# Fitting a helical minibinder to a GAF domain-containing protein

The surface this binder covers on its target, a GAF domain-containing protein, is built mostly from two helical stretches, one near each end of the chain. An N-terminal loop and a tryptophan on a strand complete the patch. Leucines, alanines, prolines and aromatic rings make much of it nonpolar, with several polar and charged side chains among them.

Target sequence: MPASLSSPSSLNTVACGLAQGGQPESGLNALGAALQERIGYRLFTVLVLDWNAGLSRRCFSTQPTAYPAGGSKPIREDSEFYAAVVLQGEPRLCMDRDDCARAFPDHELIASLGCESAVNVPVRWNGRTLGSLNLLHQAGWYRREMYAELAWYSALAIPVVQDIIRTTQNNEGKS

The binder is a 64-residue miniprotein that meets this surface with two helices and the loop between them.

Starting sequence: MSEDEEESEDEEEIERFIKELIKVIENLKKIYKSTSDPEVKKVIRALIQAFSEYIEFLMKRSEQ

Predicted starting complex, target first:
């Protein structure tokens, strides 16, 4: 039996949230709830990559005051994130505080939230990474054995991530 | 607990898992019907197909 068989009700929680009105919030909140139940995190964020503009954006955060969504940054092609999540289409794992310090310029803020490990999971469609699901927790929390289940959540995230990117591009084109 | 009873419990877990995946597909169909965006429709069709193929895989393994 595949390892991902352990929580079909949590997959349905996400699908139900995506089917409701109030997007993207309803879908992203449901995703956060399912990931909290099944995987665990102290911080969950969603990053979208706008390839037409060359920008990355944090579009969702479970800690909106301490680690807010918003803003844009150039996509950094020289990063370990880019090599793993974008080029290889694979999750990137930071196992401890040292890994996070190498991976995240704001690692001190992240550590102040109790986060000393992370996994960045690609959201991919049609051969391209649209964004990532980013889960952070205490040191040693994330393991490669979680990748199979995380892949199902990242697949379910495709519609809402794609819609966020499309909406953002339309708004920028109108100004 | 007999080996036959353990196998029956595993088959029940697989059946419950398949039923939950069917619910996932039903919710994806609701999204498909409710959206007017053709690109979202393409993604939803692909997701429904992927979950359907996974269900078929699980059913074939349970028959062996």
């Amino acid at each position: 039996m595949p390892a991902s068989l352990s929580s079909p009700s949590s997959l349905n929680t996400v699908a139900c949230g995506l089917a409701q009105g109030g997007q993207p919030e309803s879908g992203l909140n449901a995703l956060g709830a399912a990931l909290q139940e099944r995987i665990g995190y102290r911080l969950f964020t969603v990053l979208v990559l706008d390839w037409n503009a060359g920008l990355s954006r944090r579009c969702f955060s479970t800690q909106p005051t301490a680690y807010p969504a918003g803003g844009s940054k150039p996509i950094r092609e020289d990063s370990e994130f880019y090599a793993a999540v974008v080029l290889q289409g694979e999750p990137r794992l930071c196992m401890d505080r040292d890994d996070c310090a190498r991976a995240f310029p704001d690692h001190e803020l992240i550590a102040s939230l109790g986060c000393e490990s992370a996994v960045n999971v690609p959201v991919r469609w049609n051969g391209r990474t649209l964004g990532s699901l980013n889960l952070l927790h205490q040191a040693g929390w994330y393991r490669r054995e979680m990748y199979a289940e995380l892949a199902w959540y990242s697949a379910l995230a495709i519609p809402v991530v794609q819609d966020i990117i499309r909406t953002t591009q339309n708004n920028e084109g109108k100004s | 607990m007999s080996e036959d009873e353990e196998e029956s419990e595993d088959e029940e877990e697989i059946e419950r898992f398949i039923k939950e995946l069917i619910k996932v597909i039903e919710n994806l169909k609701k999204i498909y019907k409710s959206t007017s965006d053709p690109e979202v429709k393409k993604v939803i069709r692909a997701l429904i197909q992927a979950f359907s193929e996974y269900i078929e895989f699980l059913m074939k393994r349970s028959e062996q």

Every structure and outcome here comes from a structure prediction model, and none was measured at the bench. A script chooses the mutations, and each design is made from the running best and compared with it, beginning with the starting sequence.

Design 1. The mutation p.Glu20Asp shortens an acidic side chain on the binder's first helix, where it lies against the target's Pro8 and Ser9. The modelled interface deteriorates. The binder has no reliable predicted placement, so there are no new contacts to read. Aspartate keeps the charge but loses a methylene group, which suggests that reach matters here.

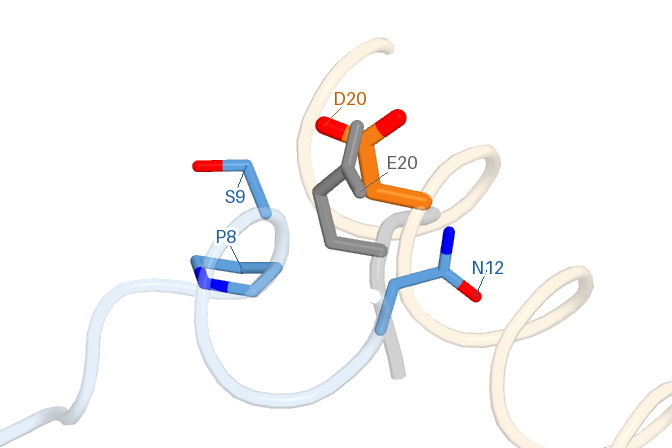
The binder's p.Glu20Asp, with the old side chain in gray, the new one in orange and target residues Pro8, Ser9 and Asn12 in blue. The close-ups each come from a single predicted structure, whose polar contacts are dashed; the text counts only contacts that most of the models share.

Design 2. One turn along the helix, p.Val24Ala trims a valine that touches the target's Leu11 and Asn12. This makes the modelled interface deteriorate, and the binder's position becomes uncertain. In the context of the starting sequence, the valine's two methyl groups may help to seat the first helix.

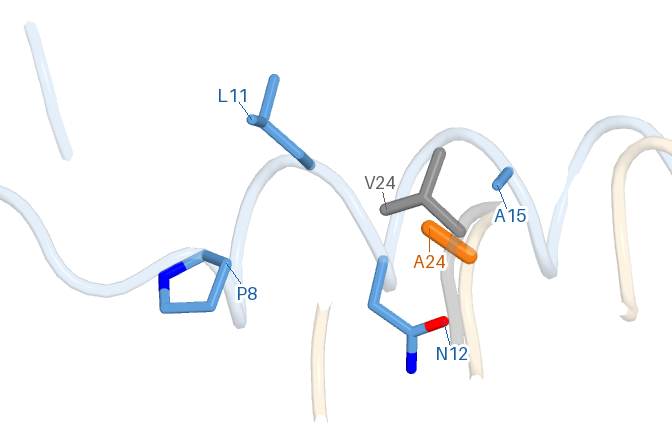
The binder's p.Val24Ala beside target residues Pro8, Leu11, Asn12 and Ala15.

Design 3. On the second helix, p.Lys42Tyr/p.Phe51Met replaces a lysine that grazes the target's Trp125 and a phenylalanine that rests on its Trp152 and Leu156. With the pair, the modelled interface deteriorates. No dependable arrangement of the chains emerges. Trading a flat ring for flexible methionine could loosen the packing, though the tyrosine may share the blame.

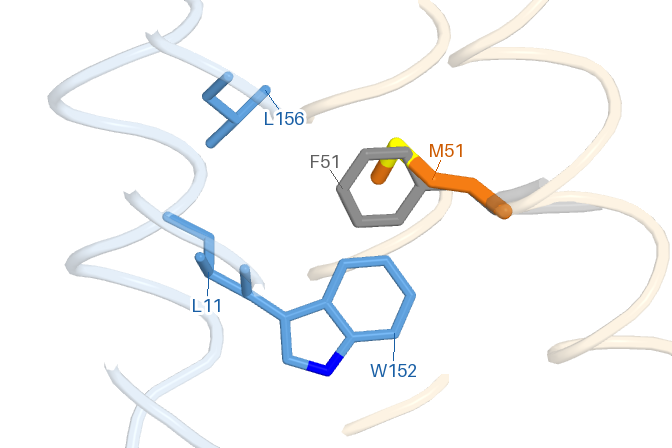
The binder's p.Phe51Met, overlaid on the earlier design's pose, with target residues Leu11, Trp152 and Leu156.

Design 4. The binder's Ile44 sits against the target's Pro159, and p.Ile44Phe gives it an aromatic ring. The modelled interface deteriorates, leaving the docking in doubt. Aromatic rings often pair well with proline, but this one may be too bulky for the space that isoleucine fills.

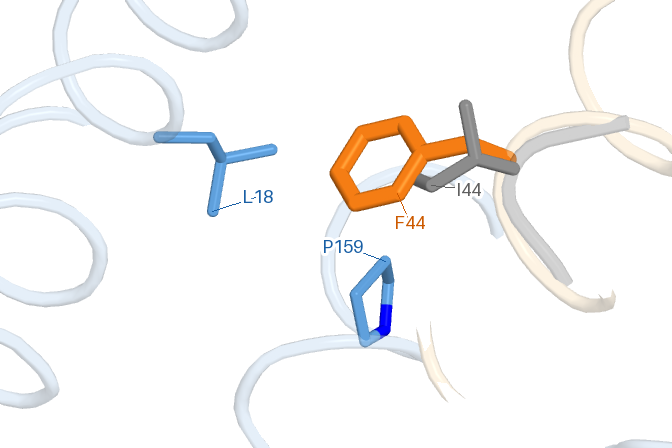
The binder's p.Ile44Phe near the target's Leu18 and Pro159.

Design 5. Two nonpolar residues become amides in p.Leu28Asn/p.Val40Gln. The binder's Leu28 only brushes the target's Leu156, and its Val40 has no consistent partner on the target. The result is a deterioration of the modelled interface, with no trustworthy contacts to explain it. Either residue might support the binder's own fold, or the amides might be costly to bury.

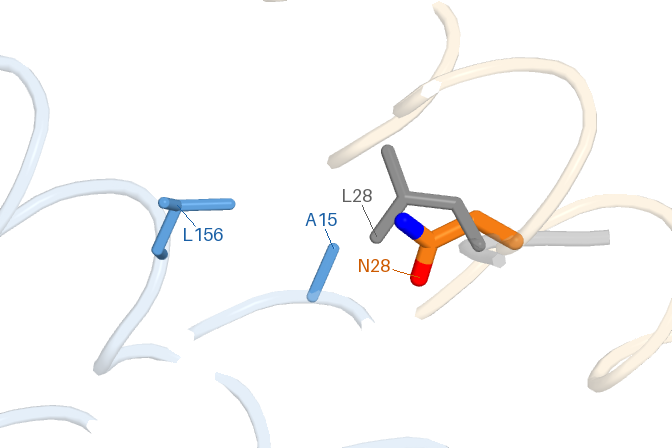
The binder's p.Leu28Asn with target residues Ala15 and Leu156.

Design 6. Each helix gains a ring in p.Leu21Phe/p.Val43His. The leucine makes glancing contact with the target's Leu11, while the valine nestles against its Trp125, Ile158 and Pro159. Here the modelled interface deteriorates, and the prediction cannot place the binder with confidence. Crowding is a plausible cause at either position.

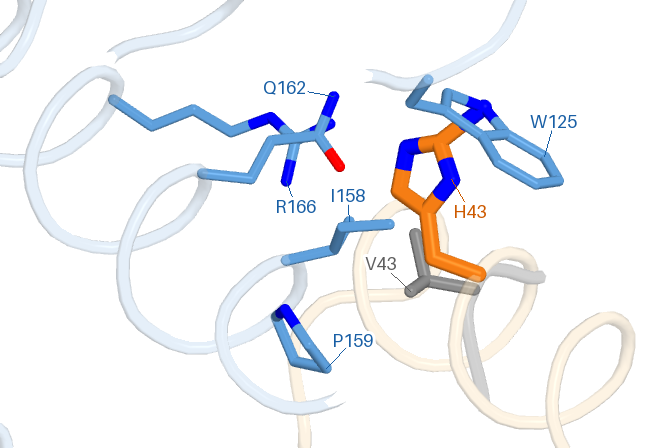
The binder's p.Val43His among target residues Trp125, Ile158, Pro159, Gln162 and Arg166.

Design 7. In p.Phe17Gln/p.Val24Asn, amides replace a phenylalanine that touches the target's Leu5 and Pro8 and the valine beside its Leu11 and Asn12. The modelled interface deteriorates. How the chains would meet is unclear, but together the mutations probably leave the first helix too polar for the leucines and proline opposite it.

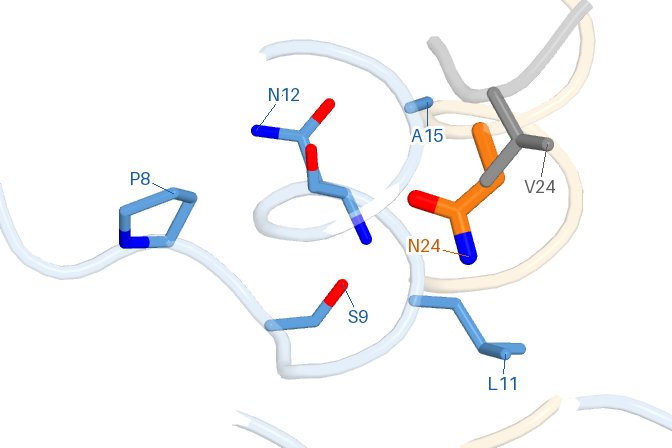
The binder's p.Val24Asn facing target residues Pro8, Ser9, Leu11, Asn12 and Ala15.

Design 8. The single mutation p.Phe51Ala removes the ring that lies on the target's Trp152 and Leu156. Without it, the modelled interface deteriorates and the binder finds no definite position. A methyl group cannot cover the same area, so lost hydrophobic packing is the likely reason, in keeping with design 3.

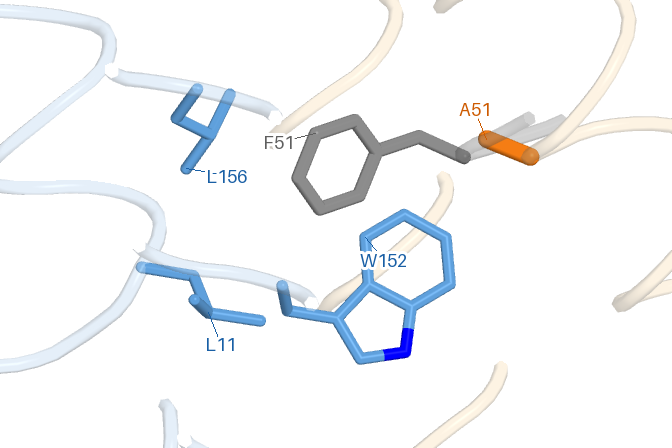
The binder's p.Phe51Ala next to the target's Leu11, Trp152 and Leu156.

Design 9. The binder's Glu39 hydrogen-bonds to the target's Trp125 and leans on its Arg166, and p.Glu39Asp draws that carboxylate closer to the backbone. The modelled interface deteriorates. The predicted complex is too uncertain to inspect, but aspartate may fall short of the tryptophan's ring NH.

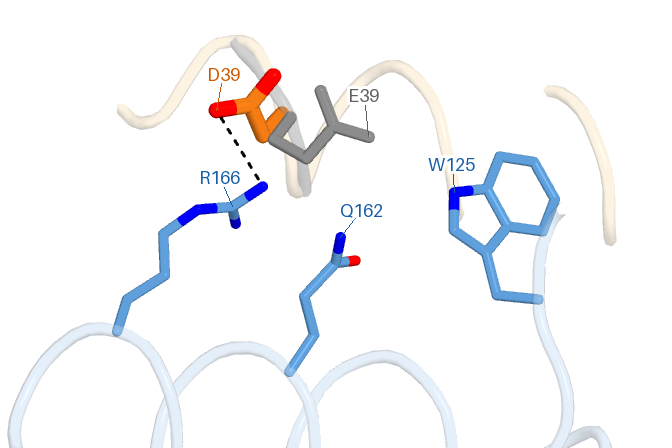
The binder's p.Glu39Asp with target residues Trp125, Gln162 and Arg166.

Design 10. With p.Asp37Glu/p.Glu39Leu, a loop aspartate that forms a salt bridge with the target's Arg166 grows longer, and the glutamate bonded to the target's Trp125 turns nonpolar. Together they cause the modelled interface to deteriorate, and no clear binding mode remains. Leucine cannot make the side-chain hydrogen bond, and the longer acid may shift the salt bridge. Either could be responsible.

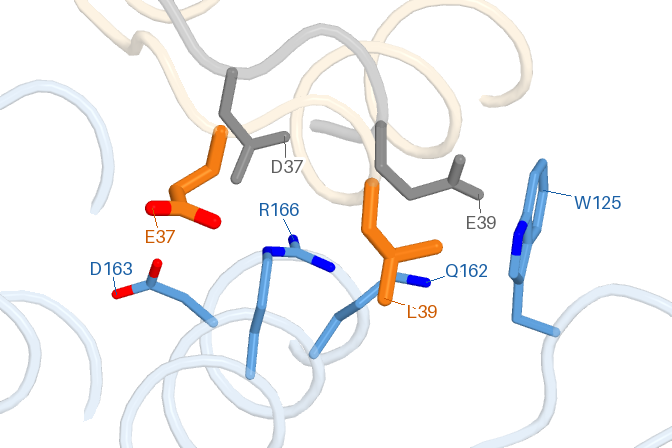
The binder's p.Asp37Glu/p.Glu39Leu, overlaid on the earlier design's pose, with target residues Trp125, Gln162, Asp163 and Arg166.

Design 11. The mutation p.Val43Ser puts a small hydroxyl side chain where valine touches the target's Trp125, Ile158 and Pro159. The modelled interface improves greatly, and this design becomes the running best. Serine stays against Trp125 and adds a hydrogen bond to the target's Gln162. Elsewhere, the binder's Asn27 gains contact with the target's Ala19, and the binder's Val40 with Gln162. A smaller residue that can pair with the glutamine's amide probably lets both helices settle more comfortably.

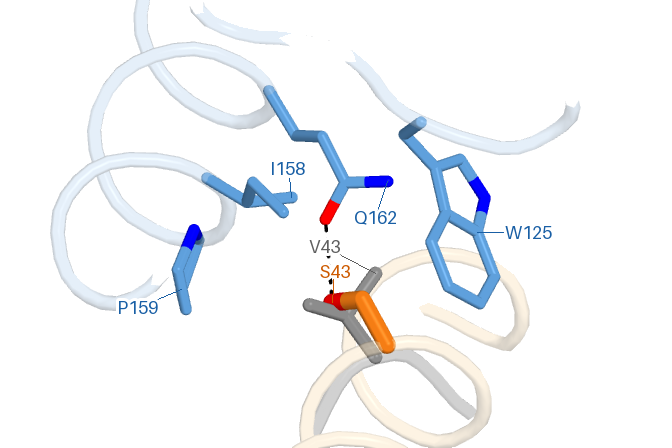
The binder's p.Val43Ser among target residues Trp125, Ile158, Pro159 and Gln162.

Design 12. In p.Ile31Phe/p.Ser43Lys, larger residues replace an isoleucine that rests on the target's Leu18 and Ala19 and the new serine beside its Trp125 and Gln162. The modelled interface deteriorates sharply. Lysine still hydrogen-bonds to Gln162 and spreads over the target's Trp125, Ile158 and Pro159. Phenylalanine keeps Leu18 but exchanges Ala19 for Pro159, and the binder's Asn27 also loses Ala19. Bulk at one or both positions may push the helices out of place, which keeping the hydrogen bond evidently does not offset.

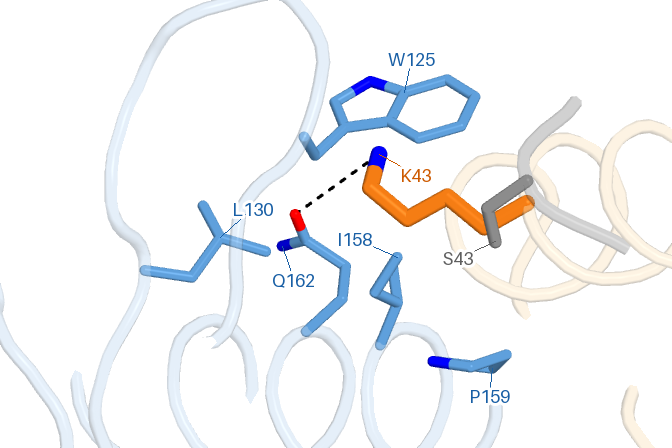
The binder's p.Ser43Lys with target residues Trp125, Leu130, Ile158, Pro159 and Gln162.

Design 13. The pair p.Asp37Ser/p.Val40Ile neutralizes the loop aspartate, which pairs with the target's Arg166 but also sits near its negatively charged Asp163. It also enlarges a valine that now touches the target's Pro159 and Gln162. The modelled interface is essentially unchanged, and neither mutation is kept. Serine makes no lasting target contact, while isoleucine retains the valine's partners and adds Asp163. Reduced repulsion or extra packing may balance the lost salt bridge.

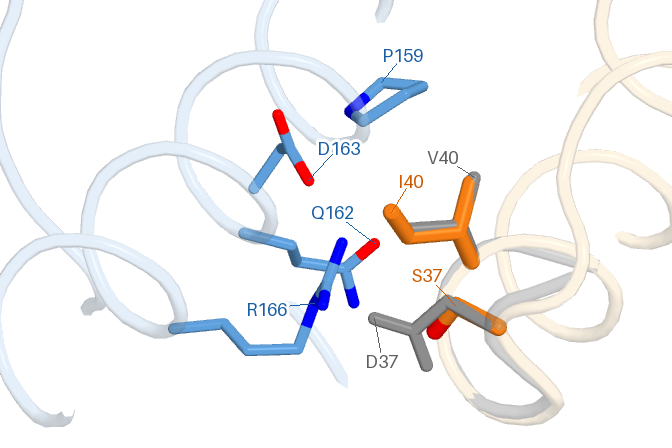
The binder's p.Asp37Ser/p.Val40Ile near target residues Pro159, Gln162, Asp163 and Arg166.

Design 14. On the first helix, p.Lys23Asn replaces a lysine that only skims the target's Asn12. The modelled interface holds about level, so the running best stands. Asparagine makes the same faint contact, suggesting that neither the length nor the charge of lysine contributes much here.

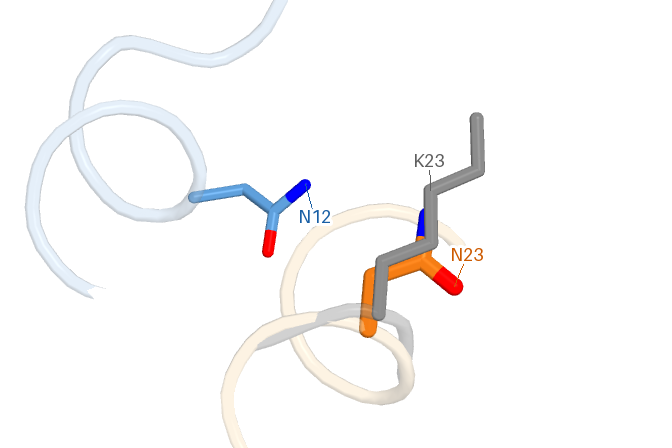
The binder's p.Lys23Asn beside the target's Asn12.

Design 15. In the running best, the binder's Lys42 lies against the target's Trp125, and p.Lys42Ala cuts it back to a methyl group. Little changes in the modelled interface, and the mutation is not carried forward. Alanine still touches the tryptophan, so the part of the residue nearest the backbone may supply all the contact needed.

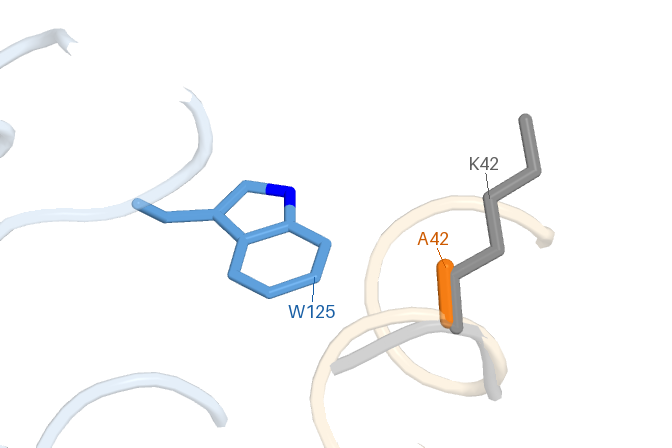
The binder's p.Lys42Ala next to the target's Trp125.

Design 16. Two branched side chains on the first helix shrink in p.Val24Ala/p.Ile31Ala. The valine touches the target's Leu11, Asn12 and Ala15, with a backbone hydrogen bond to Asn12, and the isoleucine touches its Leu18 and Ala19. The modelled interface improves, making this the running best. The binder's Ala24 keeps its contact and bond with Asn12, and its Ala31 keeps both partners. Its Phe17 gains the target's Leu11 and Trp152, and its Leu21 also reaches Trp152, while its Asn27 and Lys30 lose Ala19. A flatter helix face may let the larger hydrophobic residues move in. Since p.Val24Ala alone is unfavorable in design 2, its effect may depend on the binder's Ser43 or Ala31, or p.Ile31Ala may supply the gain.

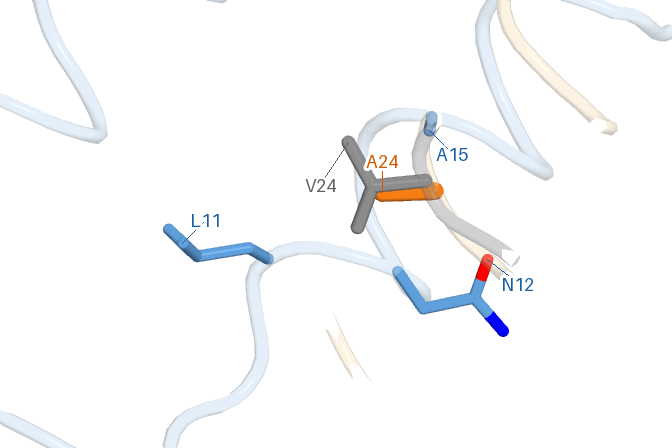
The binder's p.Val24Ala with target residues Leu11, Asn12 and Ala15.

The overall best is design 16, which carries p.Val24Ala/p.Ile31Ala/p.Val43Ser. Its modelled interface is greatly improved over the start and is predicted with confidence.

Final sequence: MSEDEEESEDEEEIERFIKELIKAIENLKKAYKSTSDPEVKKSIRALIQAFSEYIEFLMKRSEQ

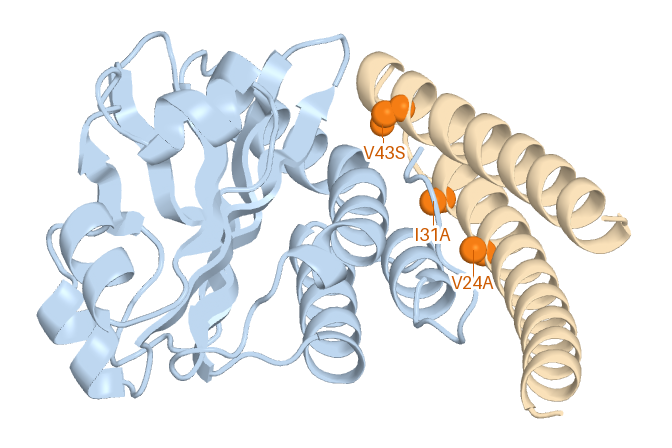
The whole final complex, with the target in pale blue, the binder in pale orange and the side chains of p.Val24Ala/p.Ile31Ala/p.Val43Ser as orange spheres.

Against this target, the predictions favor a hydrophobic center. The binder's Phe17, Leu21, Phe51 and Tyr54 gather around the target's Trp152, while the binder's Leu28, Val40, Ile44 and Leu47 cover the area around the target's Leu156 and Pro159. Single mutations support keeping a large ring at binder position 51 and isoleucine rather than phenylalanine at 44.

Around that center, they favor polar partners with suitable reach. The binder's Glu20 hydrogen-bonds to the target backbone at Leu11 and Asn12, and its Asn27 and Ser43 bond to the target's Asn12 and Gln162, respectively. The binder's Asp37 pairs with the target's Arg166, although that bridge can be lost at little predicted cost when position 40 also becomes isoleucine. In the starting sequence, glutamate fares better than aspartate at binder positions 20 and 39, though Glu39 is not among the final contacts. Positions 23 and 42 each tolerate a shorter, neutral residue.

Above all, the predictions favor a small polar side chain at binder position 43 and, with serine there, alanines at 24 and 31 together. They argue against stripping away the central aromatic packing or shortening those glutamates. On the weaker evidence of paired mutations, they also discourage amides in place of the hydrophobic residues and added bulk at 31 and 43.